Researcher: Which surface of the target, a DUF4160 domain-containing protein from Cyanophyceae, does this nanobody cover?

The target is: MPTILYIRGWRLFFYSNEGTEPIHIHAQKAEKDCKYWLNVASYEIQEAYSYNMSGKDTREVRKIILQNFDDIVEEWERVFGGQ

The starting nanobody is: QVQLQESGGGLVMTGGSLRLSCAVSGRTLGVAATAWFRQAPGKEREFVSGMRYVRGRTYSADSVKDRFTISRDKTKNTVYLQMNSLKPEDTAVYYCAAKFASRGRDVEPEEKYGYWGQGTQVTVSS

Modelled complex:
Amino acid sequence: MPTILYIRGWRLFFYSNEGTEPIHIHAQKAEKDCKYWLNVASYEIQEAYSYNMSGKDTREVRKIILQNFDDIVEEWERVFGGQ
Amino acid sequence: QVQLQESGGGLVMTGGSLRLSCAVSGRTLGVAATAWFRQAPGKEREFVSGMRYVRGRTYSADSVKDRFTISRDKTKNTVYLQMNSLKPEDTAVYYCAAKFASRGRDVEPEEKYGYWGQGTQVTVSS
């Protein structure tokens, strides 16, 4: 599973077997875990789930995802679009 | 399910201009590119112009790149094709199409596009 970013202790990545799902990103830090859908048309994200996340954790991870939105989309296209 | 609706086609004189619109709606999560294709009578459908939403990158076929411009209004989720200096050989049914990011970065191969509009007729008279 390719790692997209490591920033402020958060690992952002894709699972290799989820390429048929709508574009999304997983983020993990210690026991904290979350998944966000990326709406490429509107440049918005929507929580799919979170585990063991505080409100502060959520604000931080959302900021990281939005600040890196374009790079995440390009990496998804590279990883899953090579067929 | 993604819905695409073209508008703006019609009859125009050689040298004239038209602006086609493609409204994109429905389950648009993951849609990352919109493109225009056209099919003239008796010919295969061909790529005209496409846009990847990320960084607004645009691509056009060599035959139209100096005359046609693709653009997008993010607030209306609508993609436009501005067609200038029209010629009789531009006469065709024009289709807009959308694809998911999972289908890759290439905008030209029509087989990568999973959702298509019904088409709009453009007729260029001499």

Modeller: It covers an acidic helical face running from target Asp70 to Gly81, and an adjacent patch of strand and loop that includes Pro22 and Trp37 to Ala41. Numbering is sequential along each chain, with no antibody scheme. Every structure and change in binding here is computed rather than measured.

Researcher: Does the binder mutation L29I, in CDR1, improve complementarity with the target?

Modeller: No, predicted binding is about unchanged. Leu29 rests against target Pro22, Trp37 and Asn39, while isoleucine gives up Pro22 and picks up Leu38. That looks like an even trade between similar hydrophobic side chains, and leucine stays.

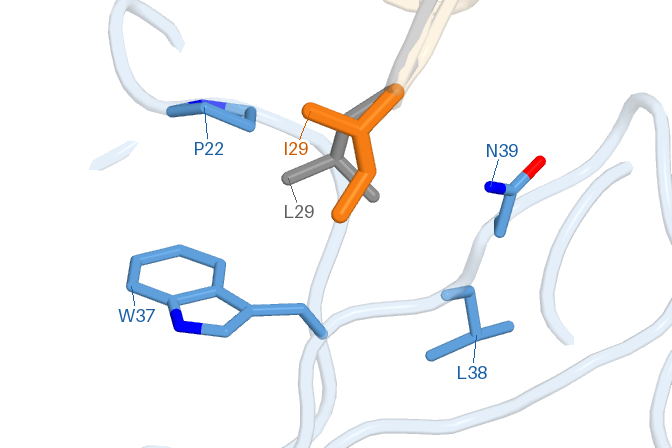
L29I beside target Pro22, Trp37, Leu38 and Asn39, with the old side chain gray, the new one orange and the target blue. Only one of the repeated predictions is pictured each time, with dashes for its possible hydrogen bonds; the discussion ignores those that don't recur across predictions.

Researcher: Suppose I claim that R55G, in CDR2, makes a better binder than the best design so far. Do you agree?

Modeller: I disagree; it is predicted to bind worse. Arg55 lies against target Asp70 and forms salt bridges with Asp71 and Glu74. Glycine has no side chain to meet these acids, which probably explains why the variant cannot be placed reliably.

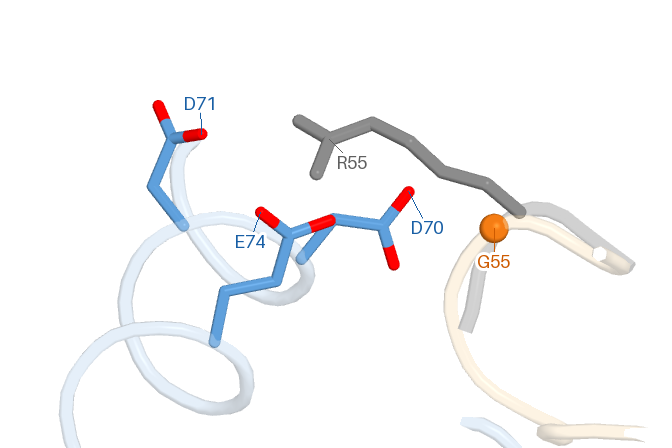
R55G laid onto the earlier design's pose, with target Asp70, Asp71 and Glu74.

Researcher: What would you expect A101N, in CDR3, to do to binding?

Modeller: Probably weaken it greatly. Ala101 just grazes target Ile23, Trp76 and Glu77, and with asparagine the predicted pose becomes uncertain. A larger, polar group may not fit this partly hydrophobic spot.

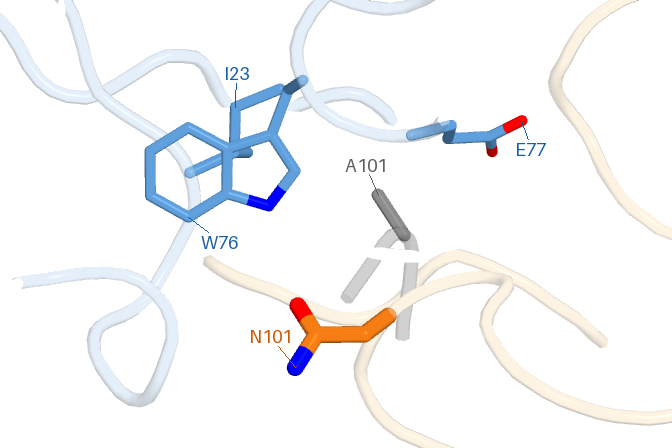
A101N with target Ile23, Trp76 and Glu77.

Researcher: Is G56S, in CDR2, favourable or unfavourable?

Modeller: It is predicted to be favourable, and it is carried forward. Neither residue makes lasting contact with the target, so the contacts don't explain the gain. Serine is less flexible than glycine and might steady the loop.

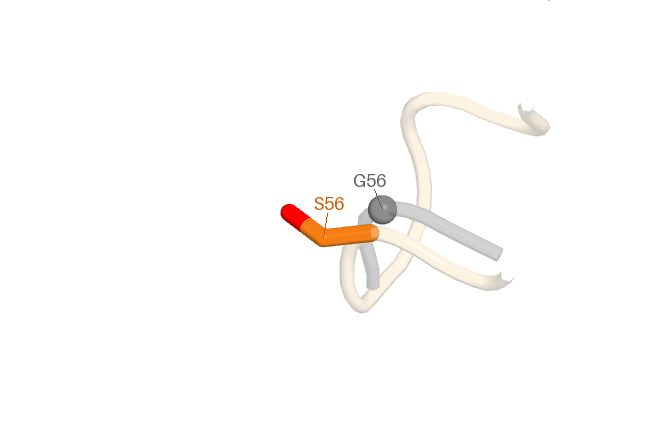
G56S, with no target residue close enough to be drawn.

Researcher: How does L29F alter the interaction?

Modeller: The predicted interaction is diminished. Phenylalanine keeps leucine's contacts with target Pro22, Trp37 and Asn39 and adds Leu38, but binder Ser102 loses a hydrogen bond to target Trp76. The bulky ring may shift the binder, costing more elsewhere than it gains locally.

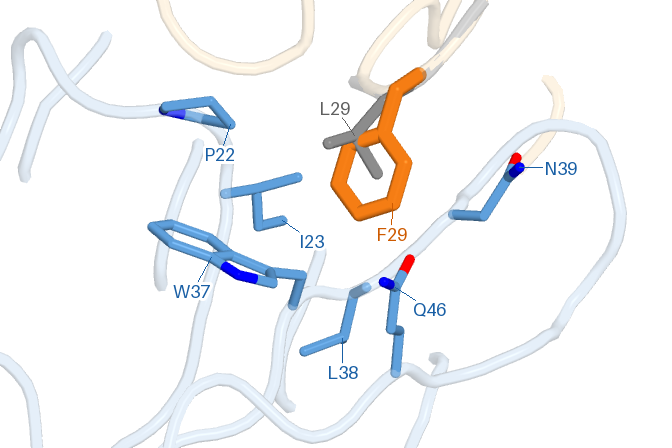
L29F with target Pro22, Ile23, Trp37, Leu38, Asn39 and Gln46.

Researcher: How does A101P with R103K, both in CDR3, compare with the best design so far?

Modeller: It probably underperforms by a wide margin. Ala101 lightly meets target Ile23, Trp76 and Glu77, and Arg103 skims Gly81; the variant has no dependable pose. Proline could distort the loop, but this round cannot separate its effect from lysine's.

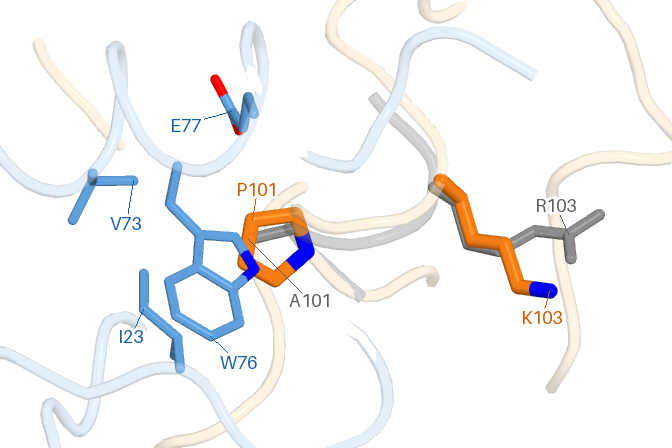
A101P and R103K laid onto the earlier design's pose, with target Ile23, Val73, Trp76 and Glu77.

Researcher: Does G104L, in the same loop, improve the fit?

Modeller: No, predicted binding worsens sharply. Gly104 brushes target Glu77 and Gly81, and with leucine the placement is unreliable. There may be no room for a large side chain against the helix, or the loop may need glycine's backbone freedom.

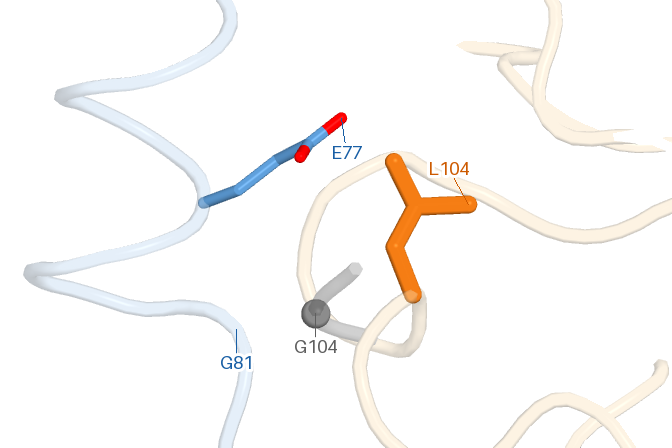
G104L with target Glu77 and Gly81.

Researcher: Say I claim that V54I, in CDR2, beats the best design so far. Agree or disagree?

Modeller: Agree, it is predicted to bind better, and it is kept. Like valine, isoleucine nestles against target Asp70, Val73 and Glu74, and binder Arg52 now gains a salt bridge with Glu74. The extra carbon plausibly fills the space against the helix more snugly.

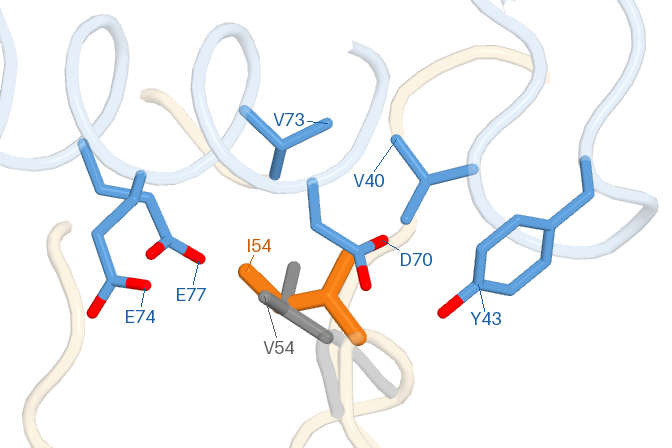
V54I with target Val40, Tyr43, Asp70, Val73, Glu74 and Glu77.

Researcher: What should R52W, also in CDR2, do to binding strength?

Modeller: The prediction is a severe weakening. Arg52 pairs with target Glu74 and Glu77, whereas tryptophan leaves the pose in doubt. An uncharged ring cannot make those salt bridges, which is the likely cost.

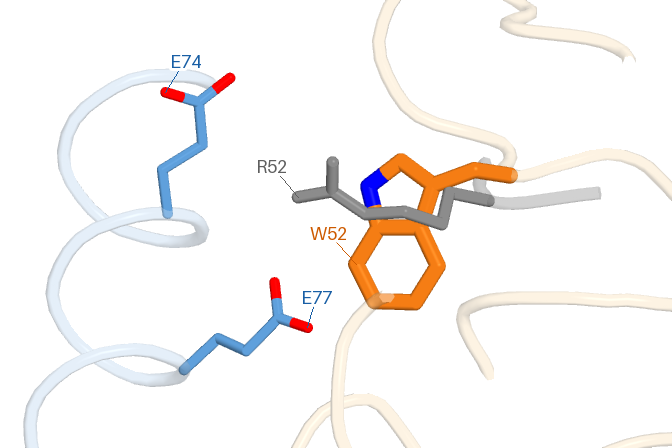
R52W with target Glu74 and Glu77.

Researcher: Is T28V, in CDR1, favourable or unfavourable?

Modeller: Neither; it looks neutral in the prediction and is not kept. Thr28 has no consistent contact, and the similarly shaped valine only grazes target Asn39, apparently too little to matter.

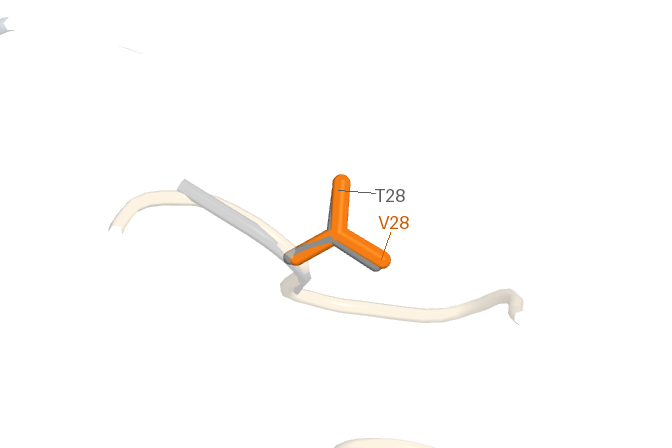
T28V, with no target residue close enough to be drawn.

Researcher: How does R55G together with F100E, in CDR3, alter the interaction?

Modeller: The modelled interaction is greatly diminished. Arg55 has its contacts with target Asp70, Asp71 and Glu74, plus a backbone hydrogen bond to Tyr43, while Phe100 has no stable contact. The variant cannot be positioned with confidence. R55G already hurts alone in an earlier design; added negative charge near an acidic target might compound that, but F100E is not isolated.

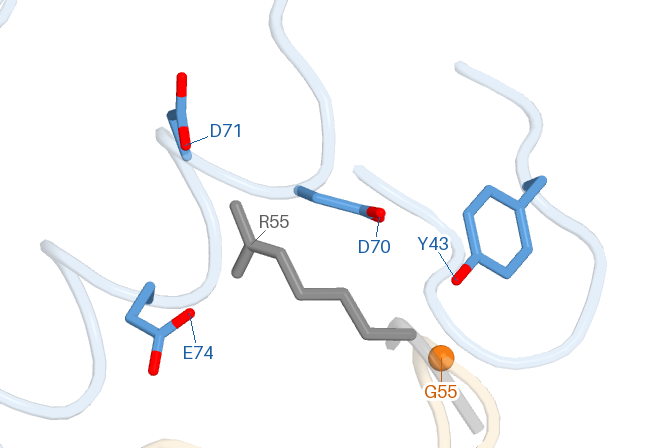
R55G laid onto the earlier design's pose, with target Tyr43, Asp70, Asp71 and Glu74.

Researcher: How would you rate T28V with F100L against the best design so far?

Modeller: It probably outperforms it, and both mutations go forward. Val28 lightly meets target Asn39 and Ala41, where threonine has no regular contact, and neither Phe100 nor Leu100 engages the target. Since T28V alone looks neutral, F100L seems to contribute, by itself or in combination, though the contacts don't show how.

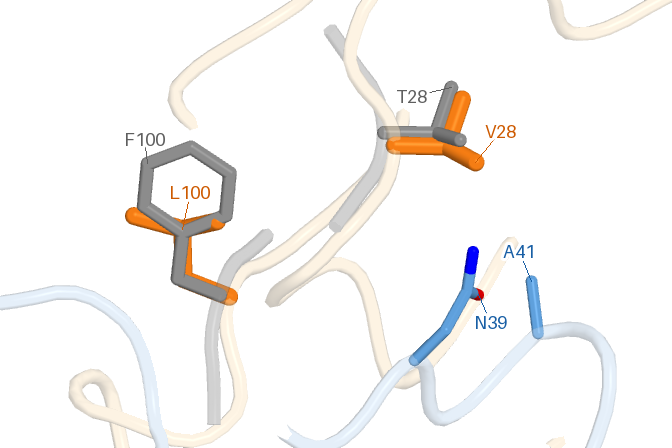
T28V and F100L with target Asn39 and Ala41.

Researcher: Does R105A, in CDR3, improve complementarity?

Modeller: Yes, predicted binding improves, and alanine is retained. Arg105 forms a salt bridge with target Glu74 and leans on Glu77; alanine keeps only the Glu77 contact. With binder Arg52 and Arg55 already serving these acids, another long, positive side chain may cost more in crowding and lost mobility than its bridge repays.

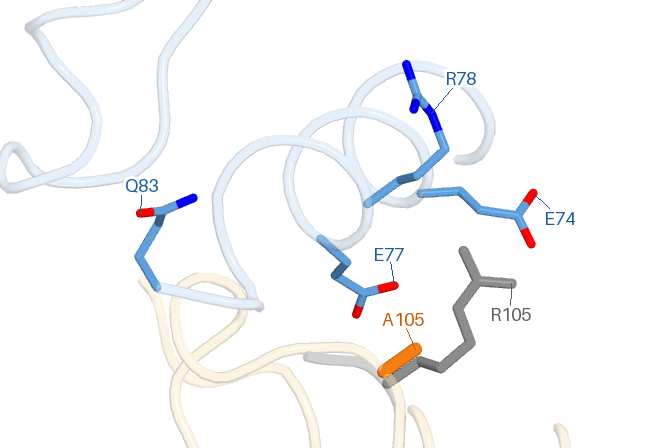
R105A with target Glu74, Glu77, Arg78 and Gln83.

Researcher: If I claim V28I binds better than the best design so far, do you agree?

Modeller: I disagree; it is predicted to be about equal. Isoleucine trades valine's glancing contacts with target Asn39 and Ala41 for a firmer one with Ala41, to no evident benefit. Valine stays.

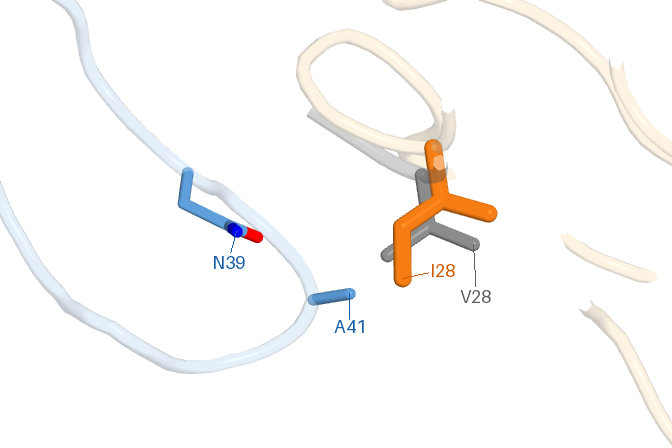
V28I with target Asn39 and Ala41.

Researcher: And what would you expect from V28N?

Modeller: Probably nothing, so valine remains. Asparagine skims target Asn39 and Ala41 just as valine does. Polar and hydrophobic residues fare alike here, suggesting a tolerant position at the rim of the interface.

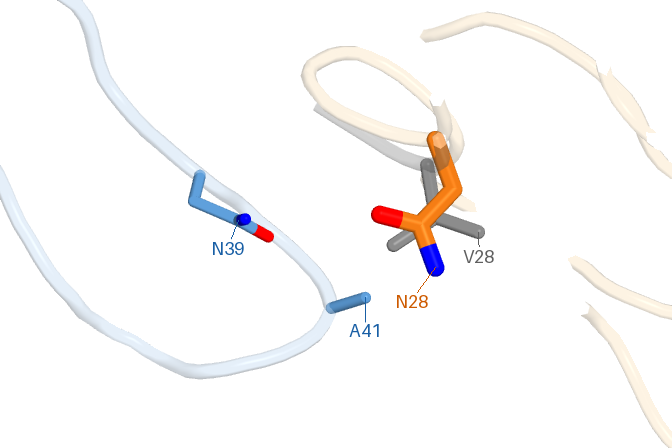
V28N with target Asn39 and Ala41.

Researcher: Is R52G favourable or unfavourable?

Modeller: Strongly unfavourable, by prediction. Arg52 here forms a salt bridge with target Glu77, and glycine yields no trustworthy pose. Since both a large and a tiny neutral replacement do badly, the missing charge is the likeliest explanation.

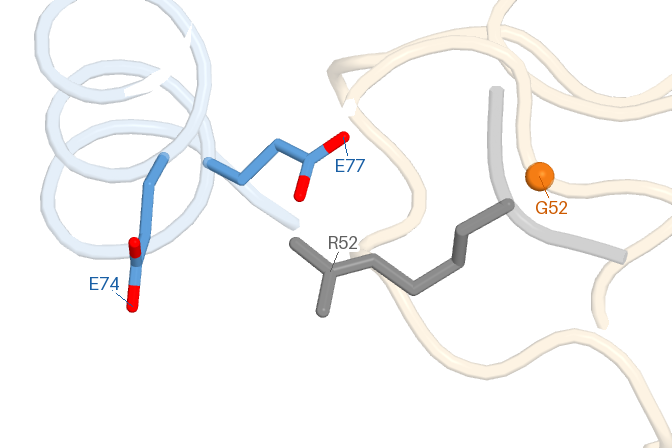
R52G with target Glu74 and Glu77.

Researcher: Which design is best overall?

Modeller: The one carrying T28V, V54I, G56S, F100L and R105A. It is predicted to bind far better than the start, with a confidently modelled interface.

Its sequence is: QVQLQESGGGLVMTGGSLRLSCAVSGRVLGVAATAWFRQAPGKEREFVSGMRYIRSRTYSADSVKDRFTISRDKTKNTVYLQMNSLKPEDTAVYYCAAKLASRGADVEPEEKYGYWGQGTQVTVSS

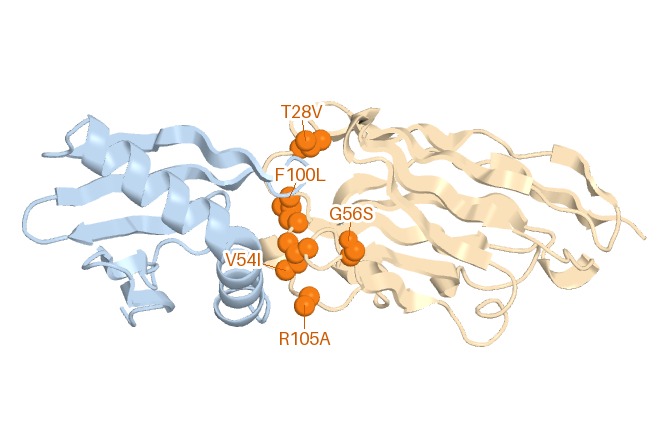
The whole final complex, with the target pale blue, the binder pale orange and the side chains that differ from the start as orange spheres.

Researcher: What does this target want from a binder?

Modeller: The predictions favour arginines at binder positions 52 and 55, meeting target Glu77 and the Asp71 and Glu74 pair respectively, with isoleucine at 54 against Val73 and its neighbours. At 29 they favour a medium aliphatic side chain beside target Pro22 and Trp37. Binder Ala32, Tyr53 and framework Arg72 cover target Val40 and Ala41, and Ser102 hydrogen-bonds to Trp76, though no round varies those positions.

Where CDR3 approaches the helix, small residues are preferred: Ala101, Gly104 and Ala105. Ser56 and Leu100 belong to the favoured design without steadily touching the target, and position 28 is permissive. The predictions argue against removing either of those CDR2 arginines, putting phenylalanine at 29, enlarging 101 or 104, or assuming that every extra salt bridge to this acidic surface helps.